A tryptophan sits on a strand of a putative restriction endonuclease domain-containing protein from Cytophagales, with a phenylalanine, two tyrosines and a methionine nearby. This patch is the target for a 67-residue minibinder. All structures and binding changes here are computed rather than measured, and reflect how a structure prediction model rates each variant's interface.

Target sequence: MGQAKPKQTHYSYPEYLDLEQTDGTRYEYYHGEVFAMSGGTINHNRIANNTHHLIDNLISDDCDVFTGDIKVEILANTHYVYPDVVYTCAPKDLEDGQDHKITSPSLVVEVLSKSTRQYDKDQKQNTYMRIPSLRYYILIDQYKYFVEVYERQEGFWKYTTYQQPEDTITLVQLNLHLTVKDIYRKVKF

Starting binder: MKRTPVVEKDEDGNIYVTLVDEDGKELFPKIVVDADEDDFGKMFSRQFSEEEAKEILEKLREVLKQR

This is the structural model for those sequences.
């Protein structure tokens, strides 16, 4: 009777890349710690897909929007994440269809679950805000109508919430708009 | 490391929230808040400990009374 060995508590960046390749599982990476991605709920999937669709219908050919499988490099060799939706207009992000990562997102969307609170709460949000290209960081609750929008300004971020289905979220810096009801289309609480 | 919430109101009435370390260094960019007091405690629990969120809410209430 064999026992599985415990995972390492610390991974160098090359060890992290090897782990993803050998496991076939996506991992977020933060200063040597790895965090396995788990499947979402049906409502999580609906919200992410709705949001992707709404953005995709509004953007120019110079920009692109992706769901969950595209890695974002927050800090080279140090911090990598898989946001639920990521939007970029940076030519270098879109040049090579064989690339696996984005370095210059303009918008990141996360659909929240309770199981991610410690990591998201303490580390992830603060590091998103330091990405120079990022104009918007959006958090979407899957258990009620509740959307949080952080908008980059000169020297600070503006925080706004939207809680009514008829609310319109206007992303002025990206020339995009979304309604809360469309984000939550088909979602059953 | 001890993190201390800072809540300030500028000359234009904007309310800023951040955390500082023991040396006064900002630990994340300032956030200008466009939400009511009732929303703050619920929202900031995603970014702050319960103790920090409570302190932010108390300081926010003081700043809002100056209206």
């Amino acid at each position: 009777m064999g026992q599985a060995k415990p995972k390492q508590t610390h991974y160098s960046y090359p060890e992290y890349l090897d782990l993803e390749q050998t496991d076939g599982t996506r991992y977020e990476y933060y200063h040597g710690e790895v965090f396995a991605m788990s499947g979402g709920t049906i409502n999580h999937n609906r919200i992410a897909n709705n949001t992707h669709h709404l953005i995709d219908n509004l953007i120019s050919d110079d920009c692109d929007v992706f769901t969950g499988d595209i890695k974002v490099e927050i800090l080279a060799n140090t911090h990598y994440v898989y946001p639920d939706v990521v939007y970029t207009c940076a030519p270098k992000d879109l040049e090579d269809g064989q690339d696996h990562k984005i370095t210059s997102p303009s918008l990141v969307v996360e659909v929240l679950s309770k199981s991610t609170r410690q990591y998201d709460k303490d580390q992830k949000q603060n590091t998103y805000m330091r990405i120079p290209s990022l104009r918007y960081y959006i958090l979407i609750d899957q258990y009620k109508y509740f959307v949080e929008v952080y908008e980059r300004q000169e020297g600070f971020w503006k925080y706004t919430t939207y809680q009514q289905p008829e609310d319109t979220i206007t992303l002025v810096q990206l020339n995009l708009h979304l309604t809360v009801k469309d984000i939550y289309r088909k979602v059953k609480f | 490391m001890k993190r201390t919430p800072v809540v300030e109101k500028d000359e234009d009435g904007n309310i800023y929230v951040t955390l500082v370390d023991e040396d006064g260094k900002e630990l994340f960019p300032k956030i200008v808040v466009d939400a009511d007091e009732d929303d703050f405690g619920k929202m900031f629990s995603r970014q702050f400990s319960e103790e920090e969120a409570k302190e932010i809410l108390e300081k926010l209430r003081e700043v809002l009374k100056q209206r």

The binder lays a loop along the strand, making backbone hydrogen bonds with that tryptophan, Trp157, and with target Tyr159. A binder helix reaches target Glu148 and Tyr150. Every target residue mentioned is numbered above 100, and lower numbers belong to the binder. Each variant is built on and compared with the baseline, the best design so far.

Q: Loop residue Val32 rests against target Phe156 and shares backbone hydrogen bonds with Trp157 and Tyr159. What does Val32 to Met do?

A: It is predicted to boost binding, and Met32 joins the baseline. Methionine keeps those contacts and also reaches target Lys158. A longer, unbranched side chain may settle more easily along this strand.

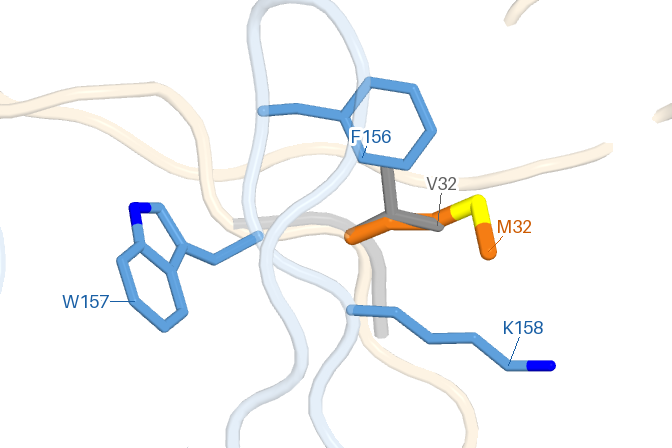
Val32 to Met, with the old side chain in gray, the new one in orange, and target Phe156, Trp157 and Lys158 in blue. The close-ups each come from a single predicted structure, whose polar contacts are dashed; some don't hold up in repeat predictions, and the text doesn't count them.

Q: Met32 now lies against target Phe156 and Lys158. What about Met32 to Gln?

A: Predicted affinity holds steady, and methionine stays. Glutamine keeps Phe156 and the backbone bonds but loses Lys158. That suggests the Lys158 contact is dispensable, and that a flexible, unbranched shape matters more than hydrophobicity.

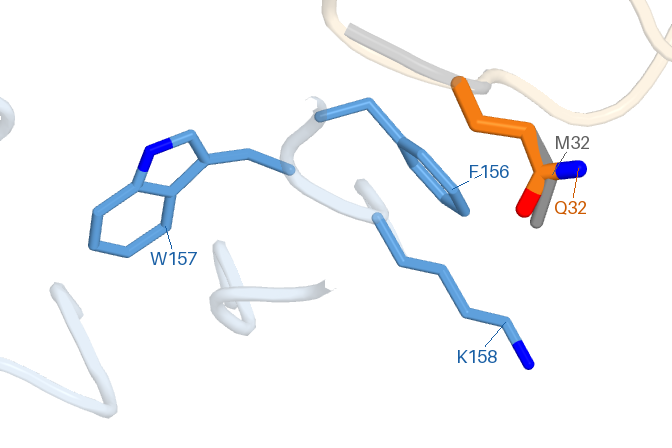
Met32 to Gln beside target Phe156, Trp157 and Lys158.

Q: In the helix, Met43 leans on target Tyr159. How does Met43 to Tyr fare?

A: Predicted binding is about the same, so Met43 remains. The tyrosine meets target Phe146, Thr161 and Gln163 and hydrogen bonds to the last of these. The Tyr159 contact goes, as does binder Asp39's hydrogen bond to Thr161, so gains and losses may cancel.

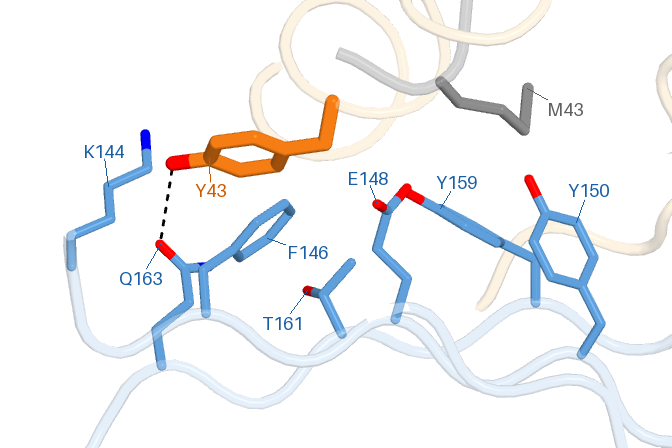
Met43 to Tyr among target Phe146, Tyr159, Thr161 and Gln163.

Q: Pro29, in the loop, nestles against target Met129 and Trp157. What follows from Pro29 to Asp?

A: Predicted affinity falls sharply, and proline is kept. The binder can no longer be placed reliably, so there are no new contacts to interpret. A charge is probably unwelcome on this hydrophobic patch, and the loop may also miss proline's rigidity.

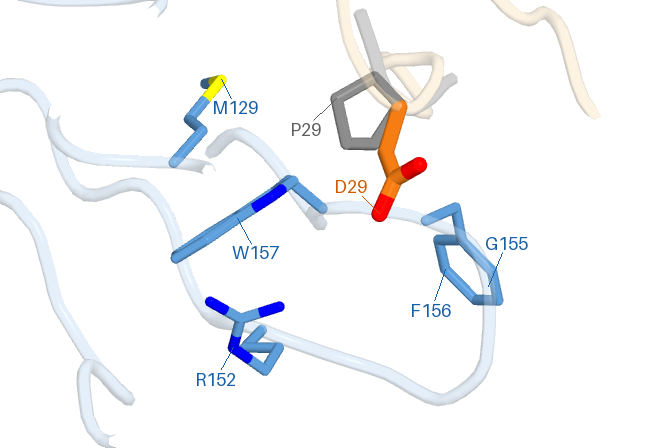
Pro29 to Asp with target Met129, Phe156 and Trp157.

Q: Helix residue Asp39 hydrogen bonds to target Thr161 and Gln163, while Phe44 has no consistent target contact. What happens with Asp39 to Val and Phe44 to Ala together?

A: The pair is predicted to boost binding, and both changes enter the baseline. Val39 gives up the hydrogen bonds and sits against target Tyr159, while Ala44 stays clear of the target. A nonpolar group on an aromatic ring is a plausible gain, but neither change is tested alone, so neither can take the credit.

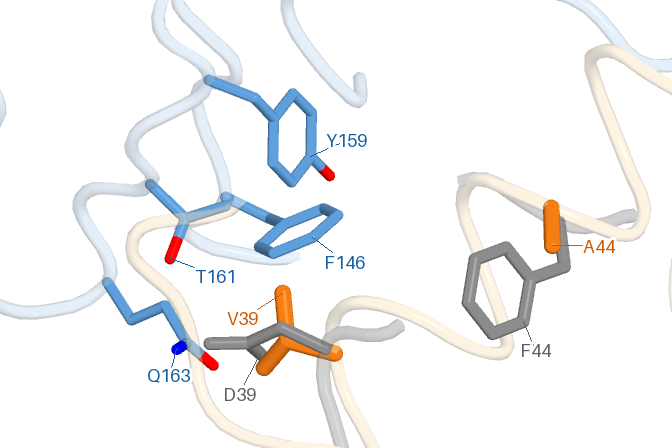
Asp39 to Val and Phe44 to Ala, with target Phe146, Tyr159, Thr161 and Gln163.

Q: In this baseline, Met43 touches target Tyr150 as well as Tyr159. What does Met43 to Phe bring?

A: There is no real change in predicted affinity, and the baseline stands. Phenylalanine touches the same two tyrosines. With methionine, tyrosine and phenylalanine all tolerated, the position seems open to various large, mostly nonpolar side chains.

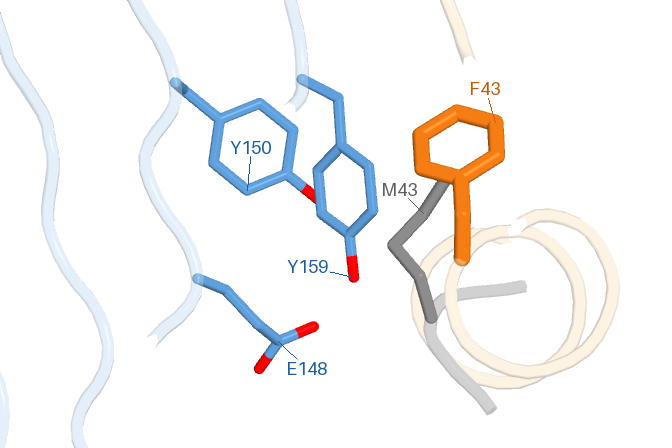
Met43 to Phe near target Glu148, Tyr150 and Tyr159.

Q: Phe48, in the loop after the helix, only grazes target Lys121. What is the effect of Phe48 to Asp?

A: It is predicted to diminish binding and is dropped. Aspartate gains a hydrogen bond to target Gln118 but presses up against Asp122. Repulsion between the two negative charges probably outweighs the new bond.

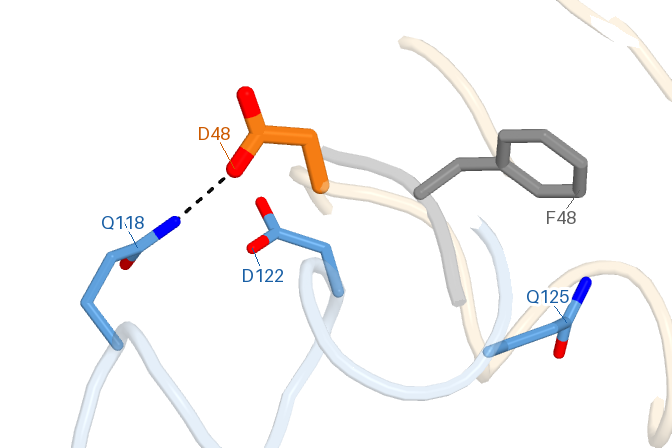
Phe48 to Asp with target Gln118, Asp122 and Gln125.

Q: Loop residue Lys30 lies along target Phe156, and its backbone pairs with that of Trp157. How does Lys30 to Phe turn out?

A: Predicted affinity falls steeply, so Lys30 stays. The binder shifts, and the new ring meets target Met129, Tyr150 and Trp157. Pro29 takes over the backbone bond, Ile31 loses Tyr150, and both Tyr16 and Met32 lose Phe156. The ring appears to compete for Ile31's place, pulling the loop out of register.

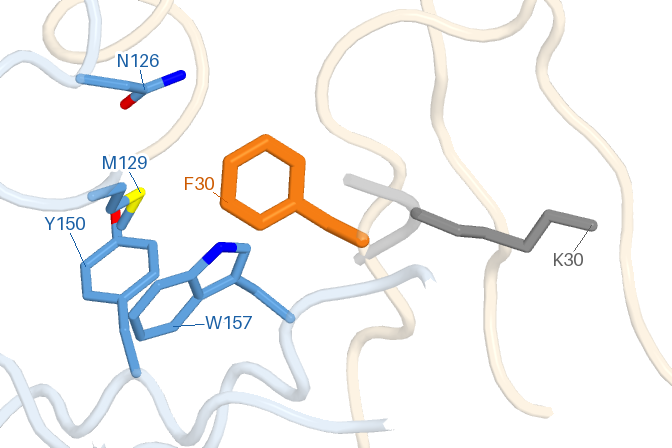
Lys30 to Phe near target Met129, Tyr150 and Trp157, with the old binder laid onto the new pose.

Q: Back at Phe48, with its glancing touch on target Lys121, what about Phe48 to Tyr?

A: Predicted binding is essentially unchanged, and the variant is set aside. Tyrosine finds no lasting partner on the target, so its added hydroxyl seems to have little to offer.

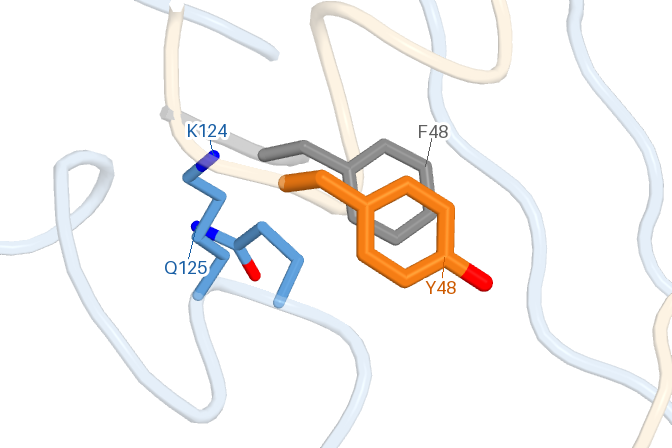
Phe48 to Tyr with target Lys124 and Gln125.

Q: Loop residue Phe28 rests on Asn126, in a target helix. What does Phe28 to Tyr do?

A: Predicted affinity stays level, and Phe28 remains. Tyrosine keeps the contact and adds a hydrogen bond to Asn126, while binder Arg46 picks up target Gln125. The new bond may simply replace one with water, for little net gain.

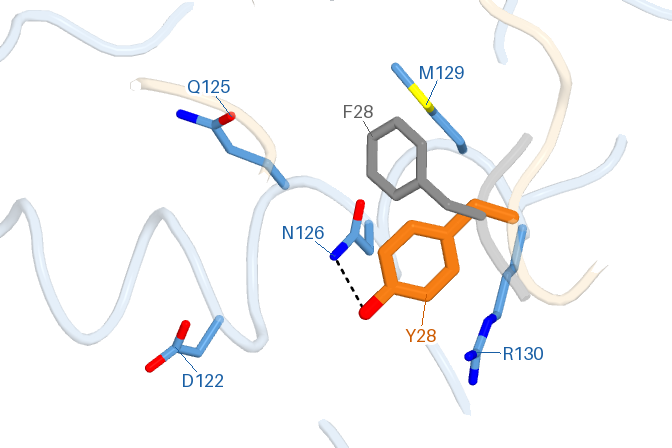
Phe28 to Tyr beside target Gln125, Asn126, Met129 and Arg130.

Q: Helix residue Arg46 forms a salt bridge with target Glu148 and touches Leu112, but also lies near the positive charge of Arg117. How does Arg46 to Val fare?

A: The change is predicted to diminish binding, and arginine is retained. Valine only brushes target Leu139 and Glu148. Losing the salt bridge and arginine's reach likely costs more than is saved by removing the repulsion.

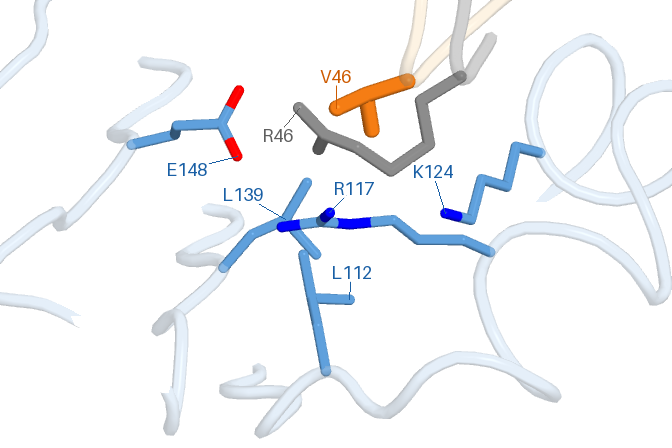
Arg46 to Val among target Leu112, Arg117, Leu139 and Glu148.

Q: Pro29 sits against target Trp157, while Asp34, further along the loop, now has no stable target contact. What comes of Pro29 to Tyr with Asp34 to Tyr?

A: Predicted affinity falls a long way, and neither change is kept. Tyr29 contacts target Met129, Arg130 and Trp157, Tyr34 finds no regular partner, and the binder moves on the target. Losing proline is a reasonable suspect given the aspartate result at that position, though this variant cannot separate the two changes.

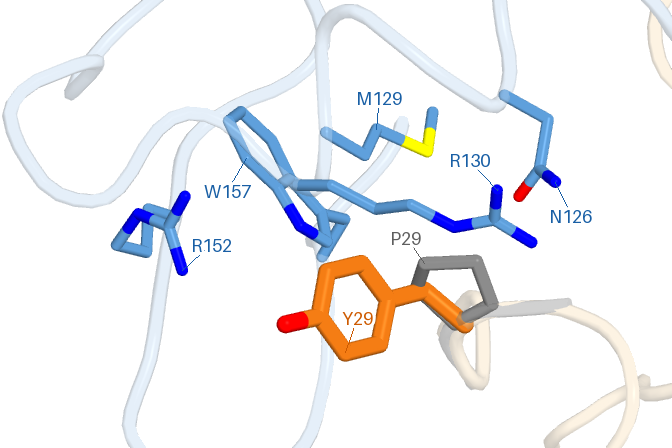
Pro29 to Tyr with target Met129, Arg130 and Trp157.

Q: Val39 leans on target Tyr159. What happens with Val39 to Thr?

A: Predicted binding is much as before, so valine stays. Threonine holds on to Tyr159 and adds target Thr161. The two side chains are similar in size and branching, which hints that shape counts for more here than being strictly nonpolar.

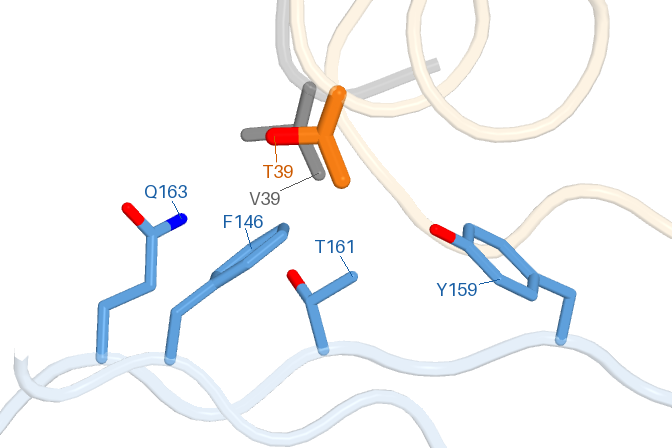
Val39 to Thr beside target Tyr159 and Thr161.

Q: At the same contact with target Tyr159, what about Val39 to Phe?

A: This is predicted to diminish binding greatly, and valine again stays. The ring only skims target Tyr159, Thr161 and Gln163, and a new salt bridge from binder Arg46 to target Asp141 does not compensate. Phenylalanine is probably too bulky to sit where valine and threonine fit.

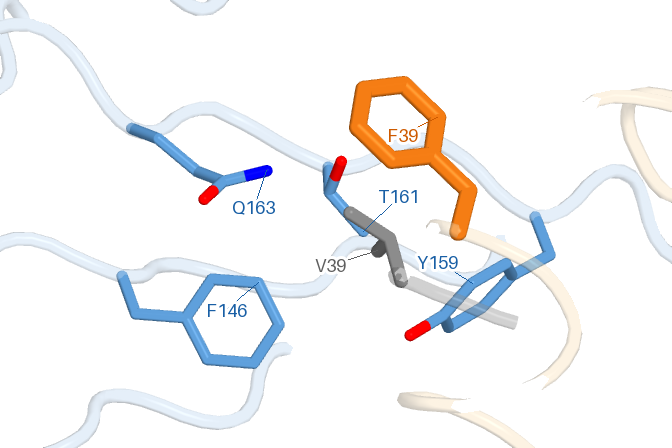
Val39 to Phe with target Tyr159, Thr161 and Gln163.

Q: Phe48 still makes only faint contact with target Lys121. What does Phe48 to Met do?

A: Predicted affinity rises sharply, and Met48 joins the baseline. Methionine has no persistent target contact, so its own interactions do not explain the gain. Elsewhere, binder Lys42 comes against target Glu148 and is no longer close to Lys144, while Arg46 leaves both Arg117 and Leu112. Relief of repulsion between positive charges may be an indirect benefit.

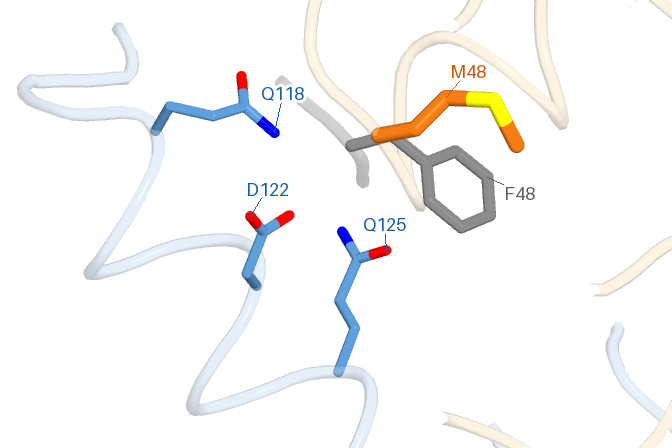
Phe48 to Met with target Gln118, Asp122 and Gln125.

Q: Tyr16, on a binder strand, touches target Phe156, while loop residue Ser49 has no consistent contact. How do Tyr16 to Val and Ser49 to Phe fare together?

A: Predicted affinity falls heavily, and both are discarded. Val16 loses Phe156, Phe49 makes a backbone hydrogen bond to target Asp122, and the binder shifts. Despite some new contacts, Lys42 loses Glu148 and Gln47 loses its hydrogen bond to Tyr150. These losses may explain the fall, and either change could be responsible.

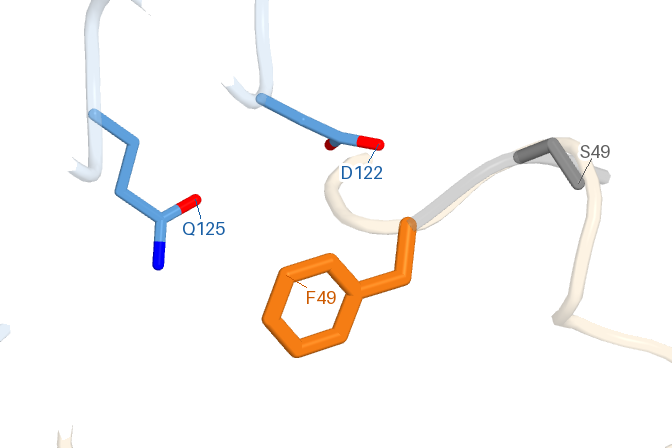
Ser49 to Phe near target Asp122 and Gln125, with the old binder laid onto the new pose.

The best design overall carries Val32 to Met, Asp39 to Val, Phe44 to Ala and Phe48 to Met. Its predicted binding is far better than that of the start, and its interface is modelled with confidence.

Final binder: MKRTPVVEKDEDGNIYVTLVDEDGKELFPKIMVDADEDVFGKMASRQMSEEEAKEILEKLREVLKQR

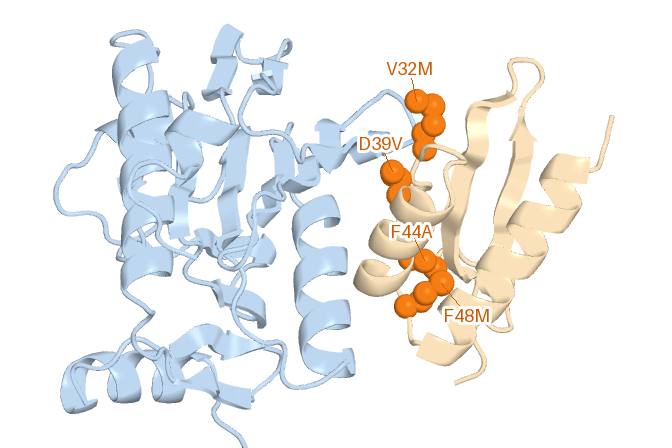
The whole final complex, with the target in pale blue, the binder in pale orange and side chains that differ from the start as orange spheres.

So what does this target want? The predictions favor a loop held in register along its strand, with the backbones of Lys30 and Met32 bonded to target Trp157 and, for Met32, Tyr159 too. Pro29 covers target Met129 and Trp157, Ile31 covers Met129 and Tyr150, and Tyr16 rests on Phe156. Position 32 does best with a long, unbranched side chain such as methionine or glutamine.

On the helix, they favor a small branched residue at 39 and a large, mostly nonpolar one at 43, both near target Tyr159. Arg46 supplies the salt bridge to Glu148, with Lys42 alongside, and Gln47 hydrogen bonds to Tyr150. Just past the helix, methionine is the best residue tried at 48, apparently for indirect reasons.

The predictions argue against replacing Pro29, putting a bulky ring at 30 or 39, trading Arg46 for a short nonpolar residue, or placing a negative charge beside target Asp122. An extra side-chain hydrogen bond is no guarantee of a gain, and each variant that shifts the binder on the target is predicted to bind far more weakly.